The target is a Nitrospirota protein containing an RNA polymerase sigma-70 region 4 domain. Its binding site spans several helices and adjoining loops, mixing acidic side chains with hydrophobic patches.

Target sequence: MAEKWYDDLPDDAFLTETDKAYEKAVSTIRDGLNKGLDFDSACAAIEAKNEEMRRHIIDDMLKVLIAEEHFTKNVTLAELAEKLKVSADRLESAKAEMLEDVKNSSIKAFYKSLKPGNA

Starting nanobody sequence: EVQLVESGGGLVQPGGSLRLSCAASGFIFGVHRMSWVRQAPGKGLEWVSYIYGFSGYTNYADSVKGRFTISRDNSKNTLYLQMNSLRAEDTASYYCARRDITSGSSDVWGQGTLVTVSS

In silico complex, binder last:
Amino acid sequence: MAEKWYDDLPDDAFLTETDKAYEKAVSTIRDGLNKGLDFDSACAAIEAKNEEMRRHIIDDMLKVLIAEEHFTKNVTLAELAEKLKVSADRLESAKAEMLEDVKNSSIKAFYKSLKPGNA
Amino acid sequence: EVQLVESGGGLVQPGGSLRLSCAASGFIFGVHRMSWVRQAPGKGLEWVSYIYGFSGYTNYADSVKGRFTISRDNSKNTLYLQMNSLRAEDTASYYCARRDITSGSSDVWGQGTLVTVSS
């Protein structure tokens, strides 16, 4: 298809209740961080269906922050740990899981894989 | 340019298997939740499966649980749908969709790949 066929679809047509809970939790965490809360305090305000879901949301959000700040903006993990008031070990462990997930020793190789047509 | 391109569809007998692929480009794949949605001939869109970014949490529509498996390979920027024990009612165009990081809305879709399950 040459055009964006999906532009007429409702924005929320395929959001499950789990998706809606995730969206709300992510927004709660970001709002708390923007107000100056530390990461754990921002996460304490989220609502989740159960503890497993809560743990997944928090884990994903920490890794999203590492991607946004550390990998994209070159904020060091030490700087990010101080900003979020989390241990450097926790950020190092999360980063290690991200790199294992992409099966690479560096995020530079990961970003190259995102731009196959521009390489 | 953000793109999703599905492949792997085709004609298969009932009880057969297919693996669909969704090649992603133009964005940081690992931070986005992804989903598969299908449309049977003459019917509306039906959500099939959902996978979180880094945590890998998955969920499925009841109609496909136990038969379909969603997965992703972030190092290849590729989303997969393994479809086993296919039935005639699985006949549809299958679309992958990217979920917005914050809202969770499906903001980018592929063109679809047709799966036909017939004797």

Numbering is sequential along each chain, and residues belong to the nanobody unless marked as the target's. All structures are modelled, and every effect on binding comes from computation rather than experiment.

Initially, R33 in CDR1 and R99 in CDR3 form salt bridges with target D19. CDR2 lies along the helix carrying target H56 and D60, while framework L45 and W109 cover target L9 and F14.

## Design 1: Positions 29 and 105

F29->I with S105->G is predicted to be neutral. Neither residue at CDR1 position 29 steadily contacts the target. In CDR3, glycine keeps a hydrogen bond to the backbone of target D11 through its own backbone, suggesting that the serine hydroxyl is dispensable. The nanobody shifts somewhat, and the starting sequence remains the current lead.

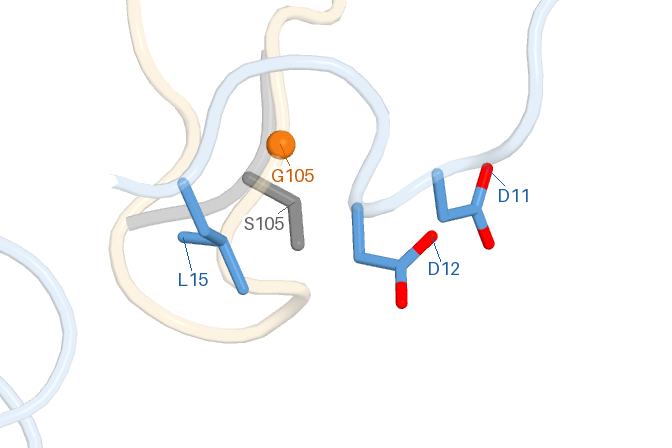
S105->G near target D11, D12 and L15, with the old side chain gray, the new orange and target residues blue. These views use one predicted model apiece and draw its polar contacts as dashes; only those that persist from model to model count as bonds in the text.

## Design 2: Positions 26 and 99

Combining G26->D and R99->K leaves predicted affinity about the same. Lysine preserves the positive charge and the salt bridge to target D19, although R33 loses its own. The new CDR1 aspartate only grazes target S113. Neither change is kept.

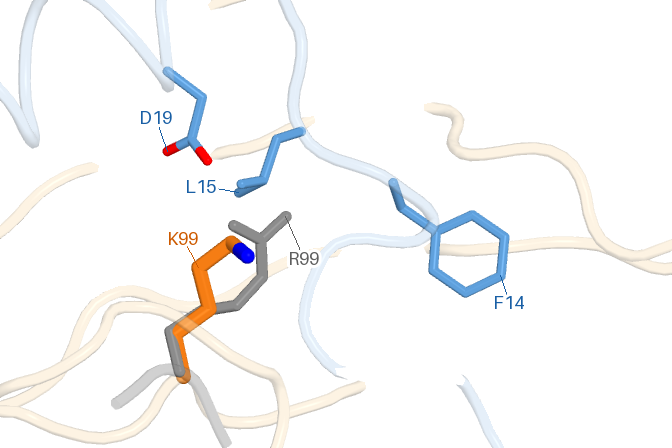
R99->K beside target F14, L15 and D19.

## Design 3: Positions 29, 31 and 52

With F29->L, V31->D and Y52->V, predicted affinity decreases, and the set is dropped. No reliable bound structure emerges. Valine probably cannot fill the space Y52 occupies against target Y22, M53, H56 and D60, and aspartate may be poorly suited beside nonpolar target V64 and A67.

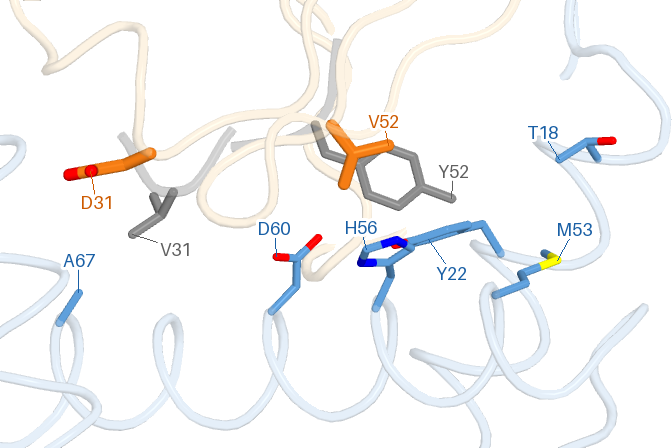
Y52->V and V31->D with target Y22, M53, H56, D60 and A67.

## Design 4: Position 57

Y57->Q is predicted to be deleterious and is discarded. The CDR2 tyrosine rests against target H56. The variant's placement is uncertain, but a flexible amide plausibly makes a poor substitute for a broad aromatic face.

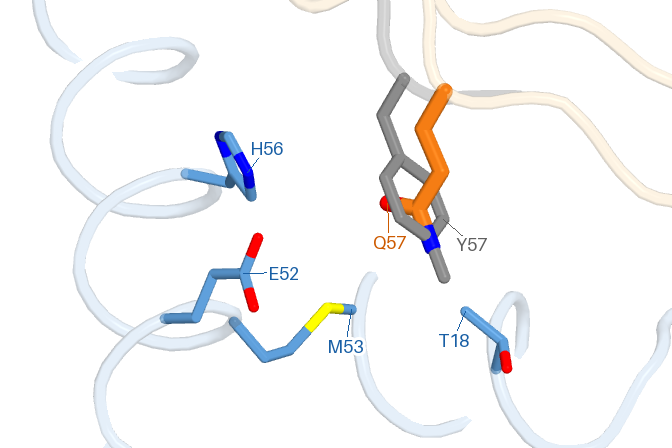
Y57->Q near target E52, M53 and H56.

## Design 5: Position 50

On making Y50->T, predicted affinity increases. The smaller CDR2 residue gives up most of its contact with target D19. Nearby Y52 leaves target H56 and D60, hydrogen-bonds to target D19 and meets target T18, while W47 reaches target F14. Removing bulk may let these neighbours settle more favorably. This becomes the current lead.

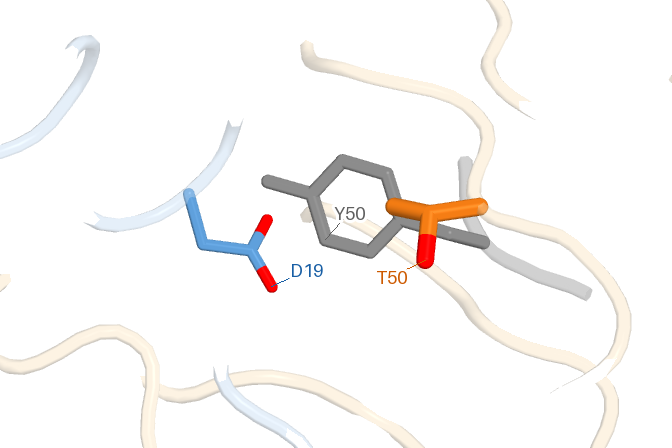
Y50->T beside target D19.

## Design 6: Positions 33, 50 and 99

Together, R33->I, T50->F and R99->Y are predicted to be strongly deleterious, and none is retained. The complex cannot be modelled with confidence. Both arginines pair with target D19 in the current lead, and R33 also with target E23, so lost charge complementarity is a likely cause. Renewed bulk at position 50 may contribute.

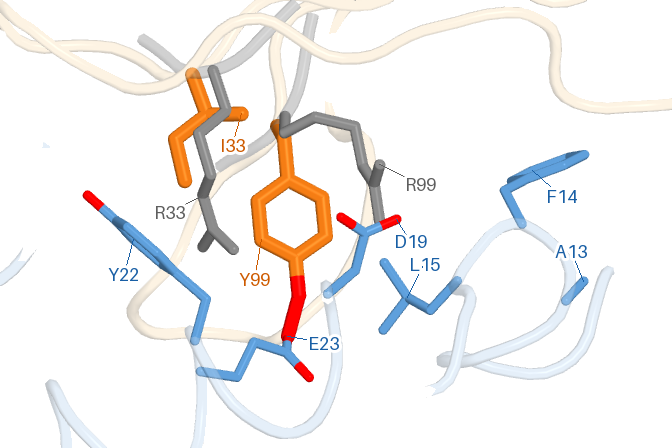
R99->Y and R33->I with target F14, D19, Y22 and E23.

## Design 7: Position 105

S105->G alone has little effect on predicted affinity and is not adopted. This time the hydrogen bond to the backbone of target D11 disappears, leaving only light contact, so that bond appears to contribute little.

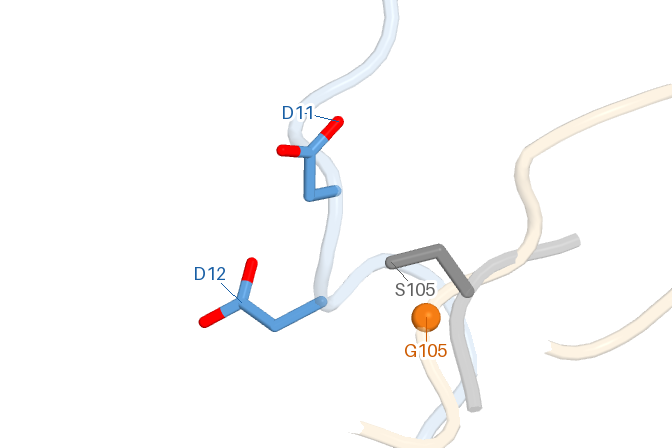
S105->G near target D11 and D12.

## Design 8: Positions 103 and 107

The CDR3 pair S103->A and D107->L is predicted to be beneficial, and both carry forward. Position 103 still skims target E23, while position 107 trades a faint contact with target Y6 for one with target A13. R99 exchanges its salt bridge for hydrogen bonds to the backbone of target D11 and A13. Removing a negative charge near an acidic loop may help, although neither change is tested alone.

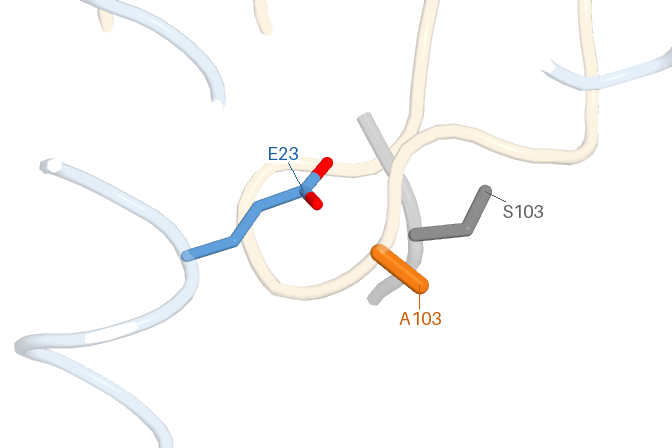
S103->A beside target E23.

## Design 9: Position 31

V31->F increases predicted affinity. Valine has no persistent contact in the current lead, whereas phenylalanine reaches from CDR1 to target A67, F110, S113 and L114. The larger ring probably buries a mostly hydrophobic patch that valine leaves uncovered. The change is kept.

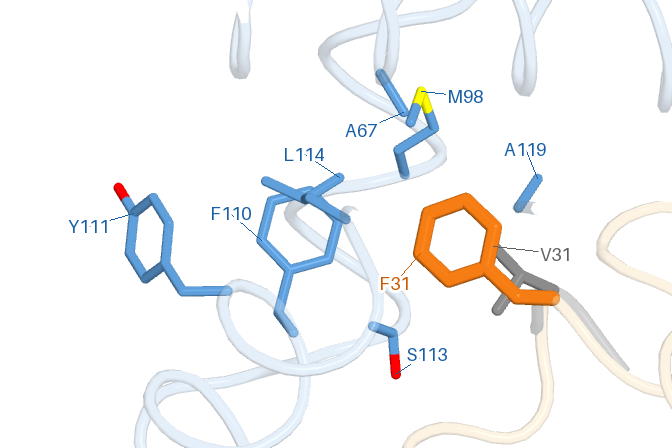
V31->F among target A67, F110, S113 and L114.

## Design 10: Positions 57 and 100

With Y57->A and D100->L, predicted affinity decreases sharply, so the current lead stands. Alanine retains contact with target H56 but loses target E52 and M53. Neither residue at CDR3 position 100 engages the target steadily. Loss of the ring would fit the Y57->Q result, though leucine may share responsibility.

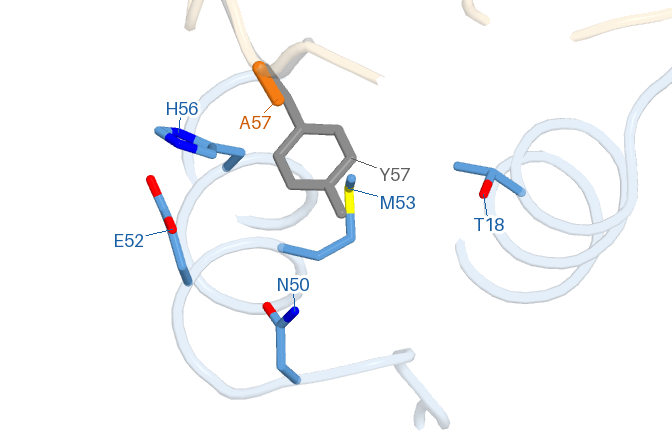
Y57->A near target E52, M53 and H56.

## Design 11: Positions 28, 55 and 103

The combination I28->R, S55->D and A103->P is predicted to be deleterious and is set aside. D55 gains a salt bridge to target K63, but loses serine's side-chain hydrogen bond to target D60 and probably meets repulsion from target D59, D60 and E97. Arginine also forfeits the packing of I28 against target V102, A109 and F110. Proline makes only marginal contact.

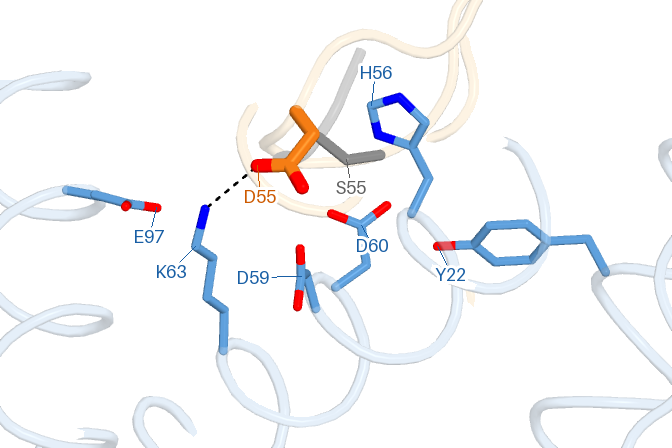
S55->D among target D59, D60, K63 and E97.

## Design 12: Position 100

D100->S is predicted to be neutral. Serine brushes target A119, where aspartate has no steady partner, but I101, T102 and L107 lose some packing. The current lead is unchanged.

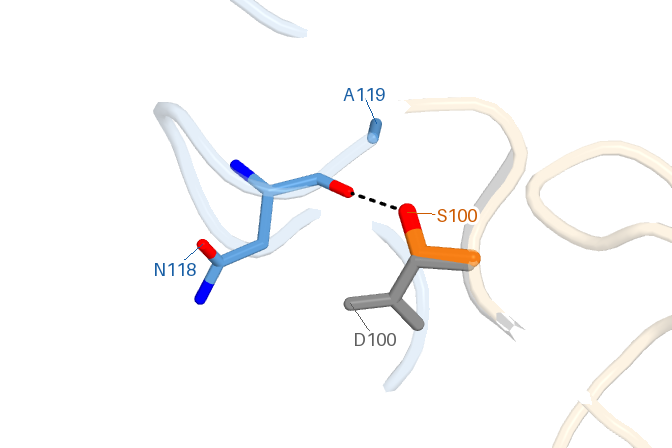
D100->S near target N118 and A119.

## Design 13: Positions 32, 100 and 105

When H32->F accompanies D100->S and S105->G, predicted affinity increases, and all three are retained. In CDR1, histidine scarcely reaches target S113, whereas phenylalanine lies against target N118. S100 and G105 make only light contacts. Since their changes are individually neutral in earlier designs, the new ring is the likeliest contributor, though the three may cooperate.

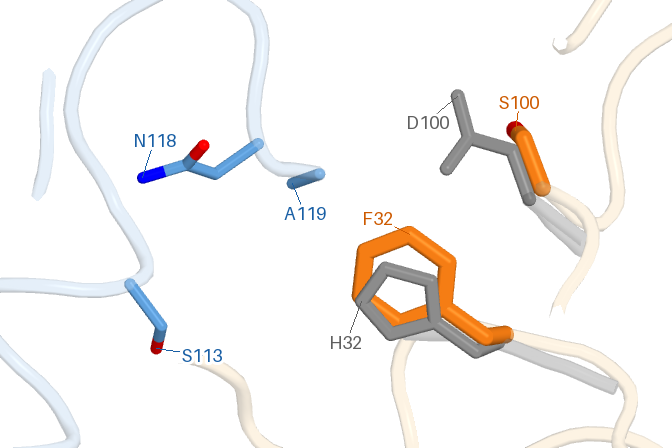
H32->F and D100->S with target S113, N118 and A119.

## Design 14: Positions 29 and 30

F29->L with G30->S is predicted to be beneficial, and the pair joins the current lead. Serine supplies a hydrogen bond to target D101 that glycine lacks. Nearby, I28 gains contact with target D101, and F31 exchanges target A67 and L114 for target V102. The new bond may anchor CDR1, while position 29, still without steady contact, could influence loop shape.

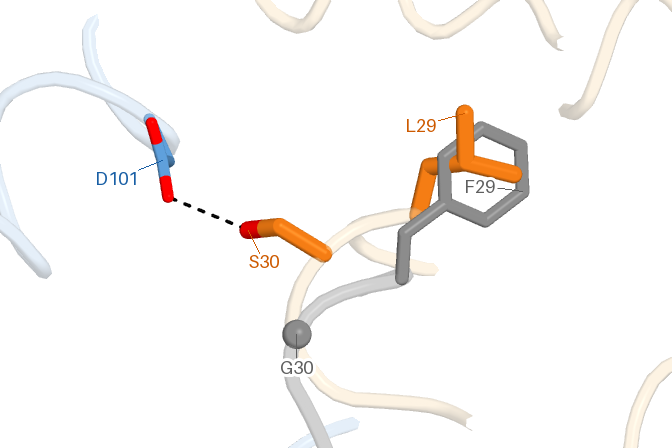
G30->S and F29->L near target D101.

## Design 15: Positions 30 and 52

S30->N and Y52->D produce a large decrease in predicted affinity and are rejected. Asparagine preserves the bond to target D101, which points toward position 52 as the cause. Aspartate there still touches target Y22, but loses tyrosine's packing on target T18 and D19 and its hydrogen bonds to the latter. It also brings negative charge to an acidic surface.

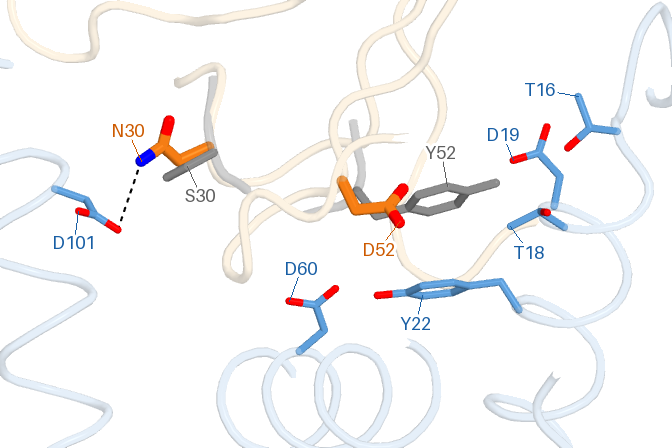
Y52->D and S30->N with target T18, D19, Y22 and D101.

## Design 16: Positions 99 and 103

After R99->K and A103->T, predicted affinity is essentially unchanged, and neither is kept. Arginine's contacts with target L15 and the backbone of target D11 give way to lysine's packing on target F14 and salt bridge to target D19, apparently an even trade. Threonine, like alanine, rests against target E23.

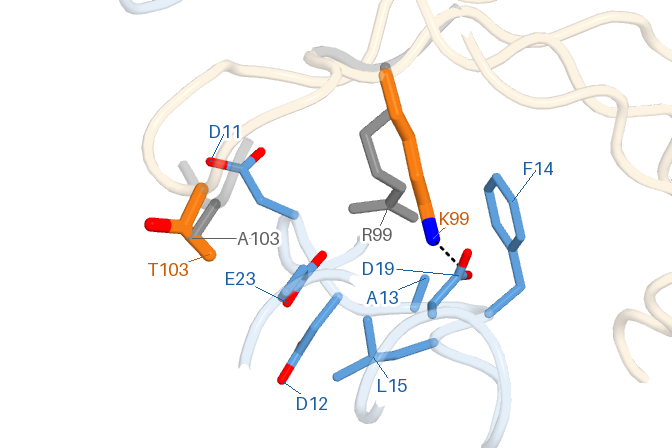
R99->K and A103->T with target D11, F14, L15, D19 and E23.

## What the predictions favor

Design 14 is the best overall, with a confidently modelled interface and much higher predicted affinity than the start. It carries F29->L, G30->S, V31->F, H32->F, Y50->T, D100->S, S103->A, S105->G and D107->L.

Final sequence: EVQLVESGGGLVQPGGSLRLSCAASGFILSFFRMSWVRQAPGKGLEWVSTIYGFSGYTNYADSVKGRFTISRDNSKNTLYLQMNSLRAEDTASYYCARRSITAGGSLVWGQGTLVTVSS

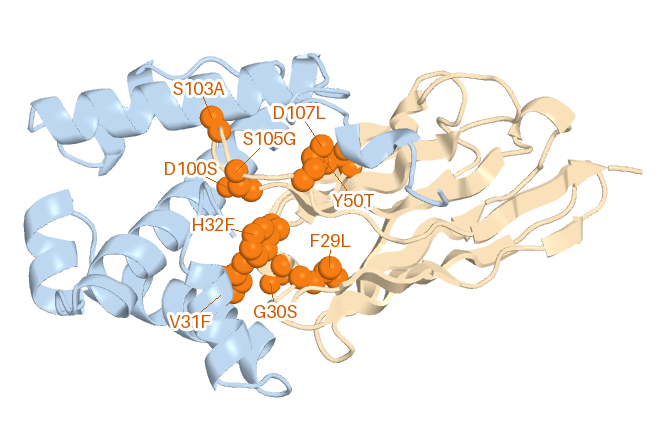
The final complex, with the target pale blue, the nanobody pale orange and side chains that differ from the start as orange spheres.

In CDR1, the predictions favor hydrophobic I28 and aromatic F31 against target V102 and F110, with F32 alongside and a hydrogen-bond donor at position 30 for target D101. In CDR2, they favor a small residue at 50, tyrosines at 52 and 57, and a neutral hydroxyl at 55 facing target D60. Single changes support the preferences at 31, 50 and 57, while the others are inferred from combinations.

Positive charge at 33 and 99 appears to suit the acidic region around target D19, with either arginine or lysine tolerated at 99. Framework L45, Y95 and W109 cover the target's hydrophobic N-terminal patch, although their importance is untested. The predictions argue against shrinking the two CDR2 tyrosines, removing both positive charges, placing aspartate at 52 or 55, or introducing charge into the hydrophobic contacts of CDR1.